Student: The target is a viral cathepsin from Papilionoidea: MATSASELKRPFYDVNDAEALFEKFVKDFNKSYKDDADREKHYQAFIKSLHTINELNSRGGSATYGINQFADYTEDEHICCCMNKRSKC
The starting minibinder is: SPSKEELKEIVREVFEKYGLYDAFWIMFFEATFSALYTLVREGEVSIEEGARDFREGNMRVAAANLSPEEQERVEKIVDELIEILKSLLN

Co-folded model of the target and the binder:
């Protein structure tokens, strides 16, 4: 749900719309969560991603940042994918 | 010693320097660099082992997902972040 950033091509994700954005994200990327607690954890991570995307888009330049399949990744999931001499991602 | 937020800003500055404009990669490096710093500062791994794991992990993900030009940028980002890590722990 794009909002007041209409004069730029970059998305702006109003975090007040986060639940609706998350429901669309879950559908668009076929996400499934183990239980309600797991869903809530990933929803909070998704909100953090929206904040980060908006921050990055506000810095200027030619780049455009948006929601992708990794938008619900928690910090632990990011670490697991990369710092993984002990982990399987 | 730097806060988690200061470490995130370091990552964002290095990404801007090398021109890799991808929110996934930025957040990915924010998490992995902070973890690297913490593990080395707390003595859980040596700086040599930690830097090796950080490089190998990030370059593995880059090889699977990025163009050769973008992979080269990731490599430069990794190298600079390792140098910054050494400075922070000196």
């Amino acid at each position: 749900m794009a909002t007041s950033a209409s004069e730029l091509k970059r998305p702006f994700y109003d975090v007040n719309d986060a639940e609706a954005l998350f429901e669309k994200f879950v559908k668009d990327f076929n996400k499934s969560y183990k239980d309600d607690a797991d869903r809530e954890k990933h929803y909070q991570a998704f909100i953090k991603s929206l904040h980060t995307i908006n921050e990055l888009n506000s810095r200027g330049g030619s780049a455009t940042y948006g929601i992708n399949q990794f938008a619900d990744y928690t910090e632990d999931e990011h670490i697991c994918c990369c710092m993984n001499k002990r982990s399987k991602c | 010693s730097p806060s988690k937020e200061e470490l995130k800003e370091i990552v964002r500055e290095v990404f801007e320097k090398y021109g890799l404009y991808d929110a996934f990669w930025i957040m990915f490096f924010e998490a992995t660099f902070s973890a690297l710093y913490t593990l080395v500062r707390e003595g859980e791994v040596s700086i040599e082992e930690g830097a090796r794991d950080f490089r190998e992990g990030n370059m593995r993900v880059a090889a699977a997902n990025l163009s050769p030009e973008e992979q080269e940028r990731v490599e430069k980002i990794v190298d600079e972040l390792i140098e910054i890590l050494k400075s922070l722990l000196n």

Tutor: All structures and binding changes here are computed predictions, not laboratory measurements.

Student: In the binder's third helix, Asn58 only grazes the target's Cys82. How does Asn58→His change binding?

Tutor: It is predicted to boost binding. His58 rests against Cys82, probably because its flat ring offers the sulfur more surface than a small amide does. The binder's Thr32 loses contact with the target's Met83, but this mutant becomes the template for further substitutions.

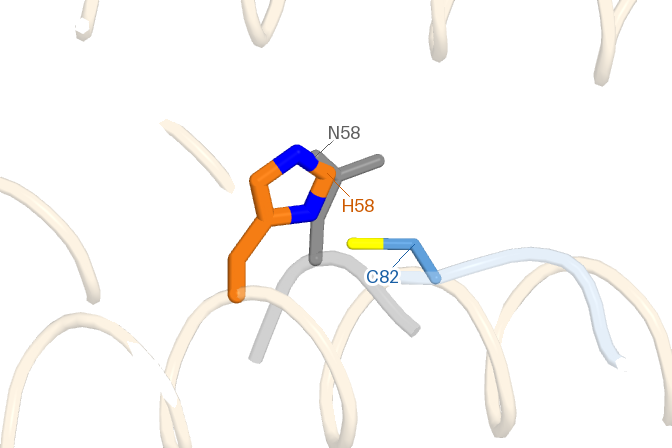
Asn58→His beside the target's Cys82, with the old side chain gray, the new one orange and target residues blue. These views use one predicted model apiece and draw its polar contacts as dashes; some don't hold up in repeat predictions, and the text doesn't count them.

Student: Asp53, on the same binder helix, also brushes the target's Cys82. Is Asp53→Leu harmful or helpful?

Tutor: Neither, according to the prediction. Leu53 only skims the target's Cys82 and Met83, while the binder's Ala31 picks up the target's Glu75. A hydrophobic side chain pays off when buried, and this one seems too peripheral. The template keeps Asp53.

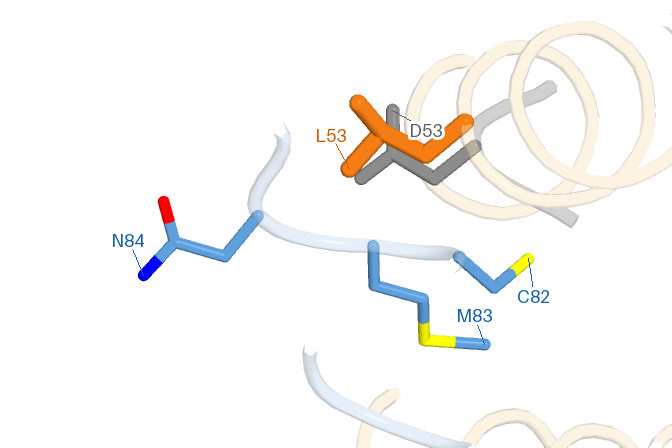
Asp53→Leu with the target's Cys82, Met83 and Asn84.

Student: Binder residues Phe15, Gly19 and Trp25 have no lasting target contacts, while Phe24 lies against the target's Phe70, Tyr73 and His78. With Phe15→His + Gly19→Pro + Phe24→Leu + Trp25→Phe, does the binder hold on any differently?

Tutor: Yes, it is expected to hold on better, and this becomes the template. His15 hydrogen-bonds to and leans on the target's Tyr65, which the binder's Tyr21 releases. Pro19 grazes the target's Ser62, Leu24 settles against Ile53, Asn68 and Ala71, and Phe25 meets Phe70. The binder's Phe28 also gains Phe70 and Tyr73, perhaps using space vacated by Phe24. No single substitution can take the credit.

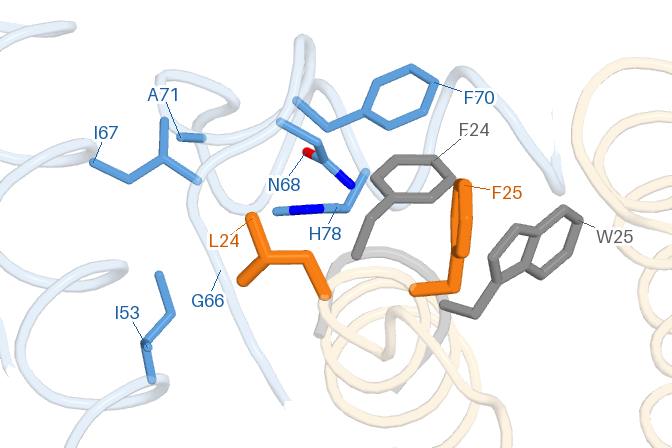
Phe24→Leu + Trp25→Phe near the target's Ile53, Asn68, Phe70, Ala71 and His78.

Student: Phe28, in the binder's second helix, now touches the target's Phe70, Tyr73, His78, Cys81 and Cys82. How would you rate Phe28→Val?

Tutor: Very harmful, most likely. Val28 retains only His78 and Cys82, and the binder's Asn65 loses the target's Gln69 and Phe70. Valine is hydrophobic, but apparently far too short to span this pocket of rings and sulfurs.

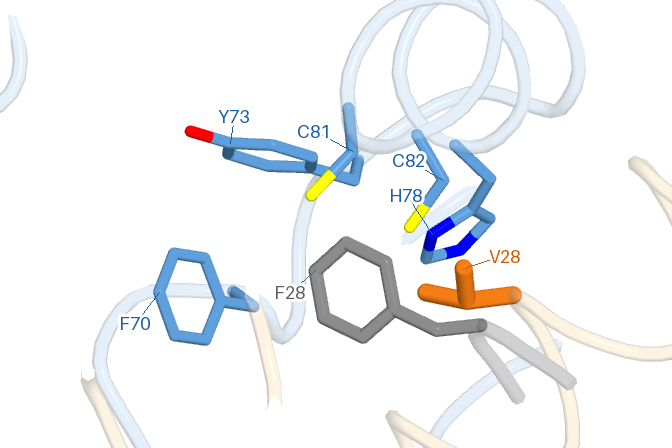
Phe28→Val among the target's Phe70, Tyr73, His78, Cys81 and Cys82.

Student: Pro19, in the loop after the binder's first helix, has just that light contact with the target's Ser62. Would Pro19→Glu hurt?

Tutor: Yes, it's predicted to hurt. Glu19 finds no stable partner, though the binder's Ala23 gains the target's Ile53. Such small contact changes explain little. Proline restricts the backbone, so it may help hold this loop in shape.

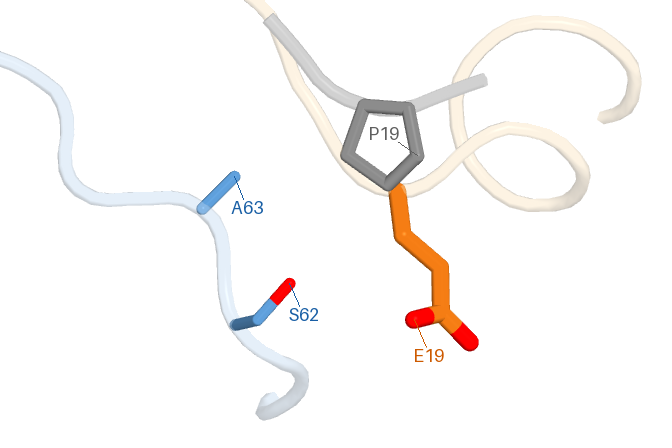
Pro19→Glu near the target's Ser62 and Ala63.

Student: The binder's Glu9 forms a salt bridge with the target's Arg59, Leu24 touches Ile53, Asn68 and Ala71, Leu36 touches Met83, and Arg60 hydrogen-bonds to the Cys81 backbone. Does Glu9→Gly + Leu24→Ala + Leu36→Ile + Arg60→Asn cost us anything?

Tutor: Yes, some predicted binding is lost. Gly9 and Asn60 disengage, Ala24 trades leucine's partners for the target's Phe70, and Ile36 stays on Met83. The binder's Asn65 also loses its contacts. Removing two polar links and shrinking a hydrophobic side chain could each contribute, so we keep the template.

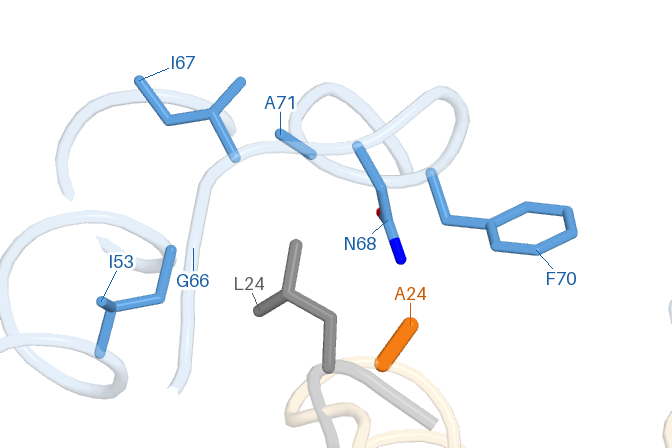
Leu24→Ala near the target's Ile53, Asn68, Phe70 and Ala71.

Student: Gly57, in the binder's third helix, just reaches the target's Cys82. Briefly, what does Gly57→Gln do to binding?

Tutor: It erodes modelled binding severely. Gln57 does press against Cys82, but the binder's Met27 loses the target's His78. Having no side chain may let this helix approach closely, whereas glutamine could wedge the surfaces apart.

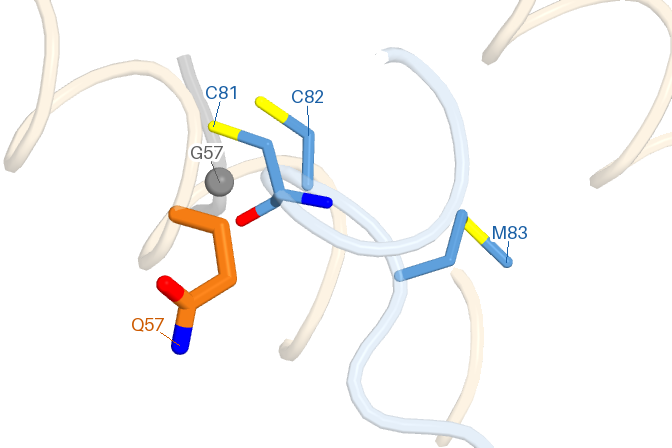
Gly57→Gln beside the target's Cys81, Cys82 and Met83.

Student: The binder's Lys4 pairs with the target's Glu75. Arg12 pairs with Glu55 and lies against Leu56 and the similarly charged Arg59. Phe25 touches Phe70, and Phe28 fills its pocket. Is Lys4→Glu + Arg12→Gln + Phe25→Lys + Phe28→His helpful or harmful?

Tutor: Very harmful, the prediction says. Glu4 puts a negative charge near Glu75, and Gln12 gives up its salt bridge for a hydrogen bond to Arg59. Lys25 only brushes the target's Asn68 and Phe70. His28 keeps all of phenylalanine's neighbors and even hydrogen-bonds to the target's His78. Lost charge pairing and a more polar interface are plausible causes, but their shares can't be separated.

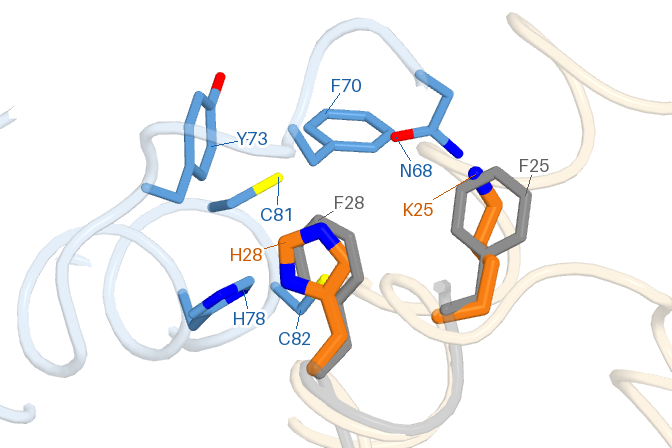
Phe25→Lys + Phe28→His with the target's Asn68, Phe70, Tyr73, His78, Cys81 and Cys82.

Student: Back to the binder's Leu24, which sits against the target's Ile53, Asn68 and Ala71. If we swap in Leu24→Met alone, does the hold change?

Tutor: Yes, it is predicted to loosen. Met24 keeps Ile53 and Ala71 and adds the target's Ser49 and Phe70, but drops Asn68. Its flexible, unbranched chain may fit less snugly than leucine's forked tip, even with a wider reach.

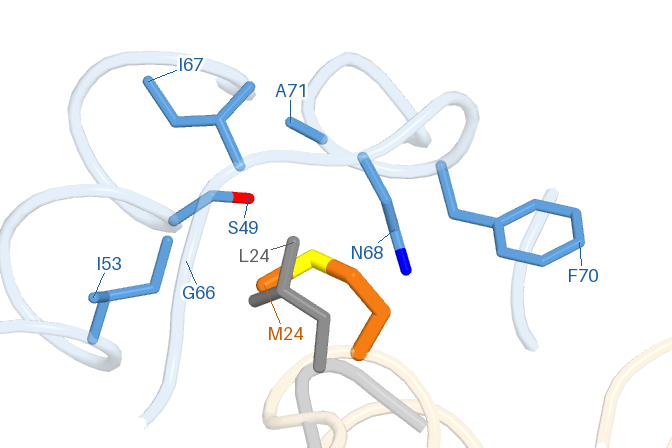
Leu24→Met among the target's Ser49, Ile53, Asn68, Phe70 and Ala71.

Student: And how would you rate Leu24→Arg, starting from those same leucine contacts?

Tutor: Strongly harmful, by the prediction. Arg24 lies along the target's Asn68 and Phe70, abandoning Ile53 and Ala71. It forms no salt bridge, so there is probably little to repay placing a charge in this largely nonpolar spot.

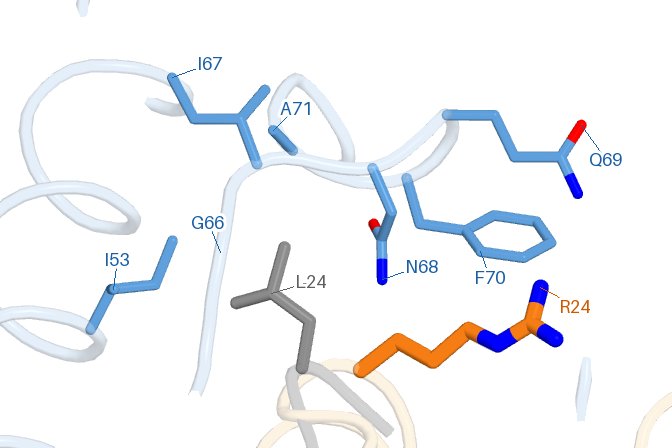
Leu24→Arg near the target's Ile53, Asn68, Phe70 and Ala71.

Student: Would Phe28→Met hurt, given the binder ring's contacts with the target's Phe70, Tyr73, His78, Cys81 and Cys82?

Tutor: Yes, it's expected to hurt, though less than valine. Met28 holds only Cys82. Its greater bulk might soften the loss, though the contacts don't show that. Both results suggest that this pocket prefers a broad aromatic ring.

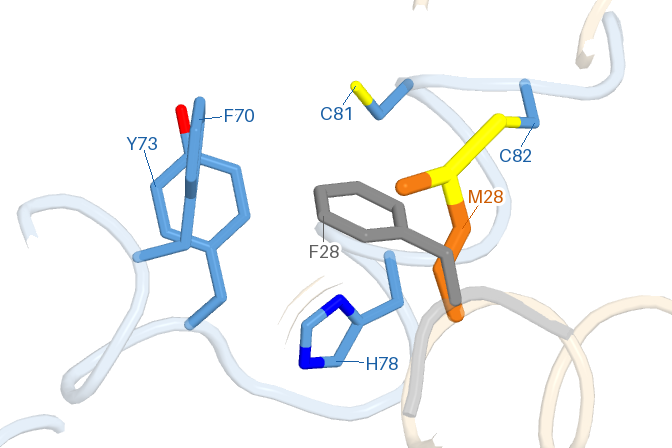
Phe28→Met with the target's Phe70, Tyr73, His78, Cys81 and Cys82.

Student: In the binder's loop, Tyr21 skims the target's Ala63 and Thr64, and Asp22 skims Asn68. Further along, Leu39 rests on the target's Arg86, and Asp53 on Lys85. Does Tyr21→Phe + Asp22→Ser + Leu39→Val + Asp53→Ala cost any binding?

Tutor: Yes, computed binding falls. Ser22 gains a hydrogen bond to Asn68, but Phe21 only grazes the target's Thr64 and Tyr65. Val39 no longer reaches Arg86, and Ala53 exchanges Lys85 for faint contacts with Cys82 and Met83. The grip on the target's tail may suffer, although leucine was tolerated at binder position 53 and no culprit is isolated.

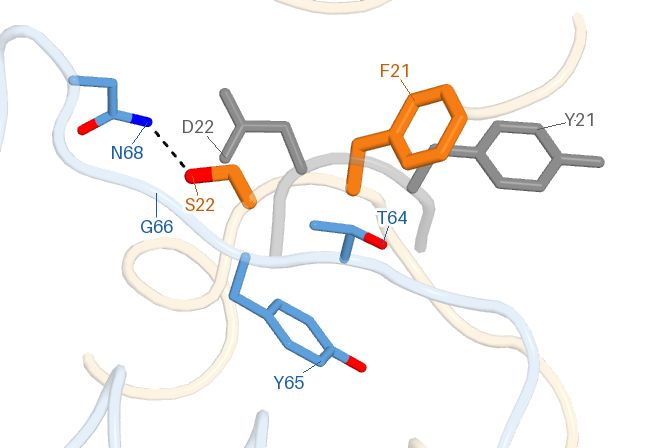
Tyr21→Phe + Asp22→Ser near the target's Thr64, Tyr65, Gly66 and Asn68.

Student: Isoleucine is the same size as the binder's Leu24, with its contacts to the target's Ile53, Asn68 and Ala71. How does Leu24→Ile affect binding?

Tutor: It weakens predicted binding. Ile24 keeps Asn68 and Ala71 and adds the target's Phe70, but leaves Ile53, which the binder's Ala23 picks up. Isoleucine branches nearer the backbone, so shape seems to matter as well as hydrophobicity. Leu24 stays.

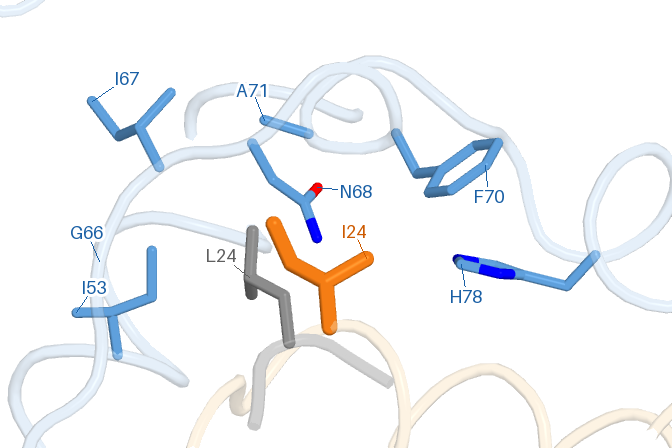
Leu24→Ile among the target's Ile53, Asn68, Phe70 and Ala71.

Student: In the current template, Thr32 on the second helix lies against the target's Met83. Is Thr32→Ser harmful or helpful?

Tutor: Helpful, going by the prediction, and this mutant becomes the template. Ser32 makes only light contact with the target's Ile79, Cys82 and Met83, so added packing is an unlikely explanation. Removing a methyl group may ease crowding and let the surrounding surfaces settle together.

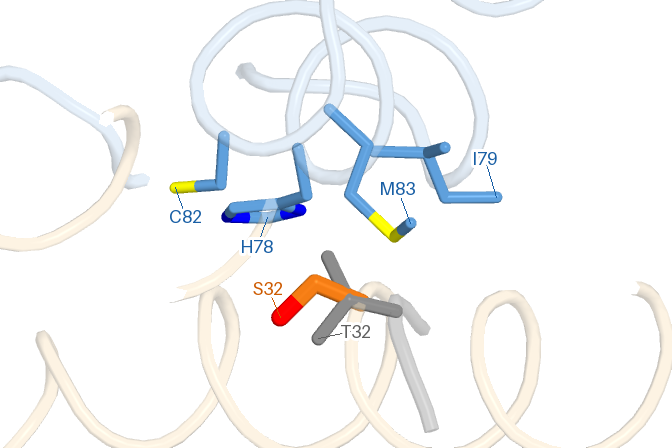
Thr32→Ser with the target's His78, Ile79, Cys82 and Met83.

Student: Val61, in the binder's third helix, sits on the target's Cys81. With Val61→Ala, does the binder hold on differently?

Tutor: Yes, its modelled hold is much weaker. Ala61 scarcely reaches Cys81 and Cys82. The distant first helix changes too: Glu16 replaces Glu9 as the partner of the target's Arg59, Arg12 leaves Leu56, and His15 loses its hydrogen bond to Tyr65. Valine may be a hydrophobic support that positions the whole binder.

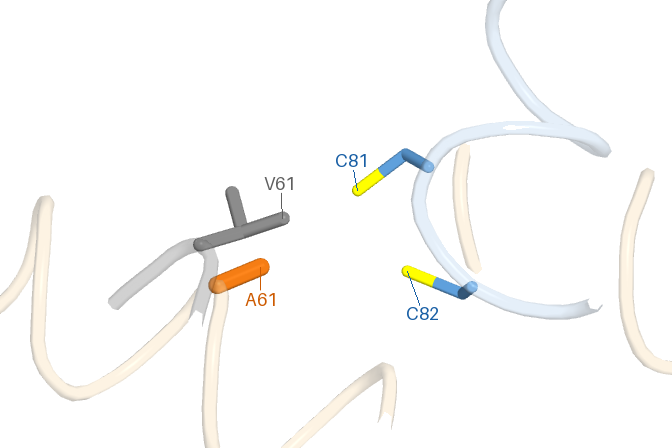
Val61→Ala beside the target's Cys81 and Cys82.

Student: The binder's Ser32 lightly touches the target's Ile79, Cys82 and Met83. How would you rate Ser32→Trp?

Tutor: Very harmful, most likely. Trp32 lies against Met83, but the binder's His15 comes away from the target's Tyr65, and Arg12 from Leu56. The large ring probably shifts the binder out of place, consistent with serine outperforming threonine here. The template keeps Ser32.

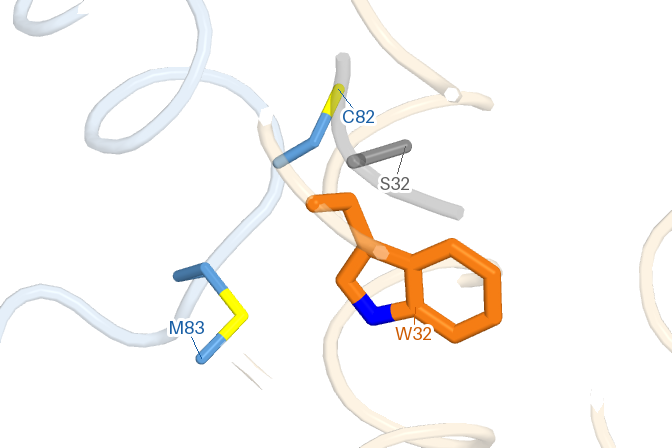
Ser32→Trp beside the target's Cys82 and Met83.

Student: Which design comes out best overall?

Tutor: The one carrying Phe15→His + Gly19→Pro + Phe24→Leu + Trp25→Phe + Thr32→Ser + Asn58→His. It is predicted to bind far better than the starting design, with a confidently modelled interface.

Its sequence is: SPSKEELKEIVREVHEKYPLYDALFIMFFEASFSALYTLVREGEVSIEEGARDFREGHMRVAAANLSPEEQERVEKIVDELIEILKSLLN

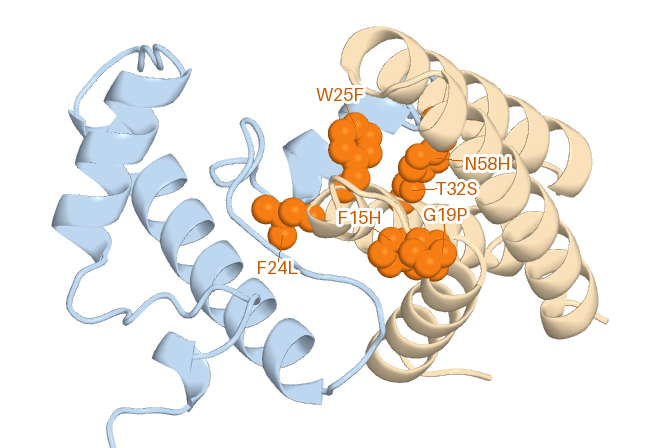
The final complex, with the target pale blue, the binder pale orange and side chains that differ from the start as orange spheres.

Student: So what does this target want from a binder?

Tutor: The predictions favor a closely fitted, mostly hydrophobic center. Binder position 28 suits phenylalanine, spanning the target's Phe70, Tyr73, His78, Cys81 and Cys82. Position 24 suits leucine, against Ile53, Asn68 and Ala71. Around the target's Cys81 to Met83, they favor valine at binder position 61, histidine at 58, and very little bulk at 32 and 57, where serine and glycine do best among the residues tried. Proline is preferred to glutamate at loop position 19.

The best model also places the binder's His15 on the target's Tyr65 and Phe25 on Phe70. Salt bridges join binder Lys4, Glu9, Arg12 and Glu49 to target Glu75, Arg59, Glu55 and Lys85, respectively, though none of these positions was tested alone.

The predictions argue against losing the ring at 28, adding charge or changing shape at 24, shrinking 61, and crowding 32 or 57. Around this target's cysteines, they reward side chains sized to the available space.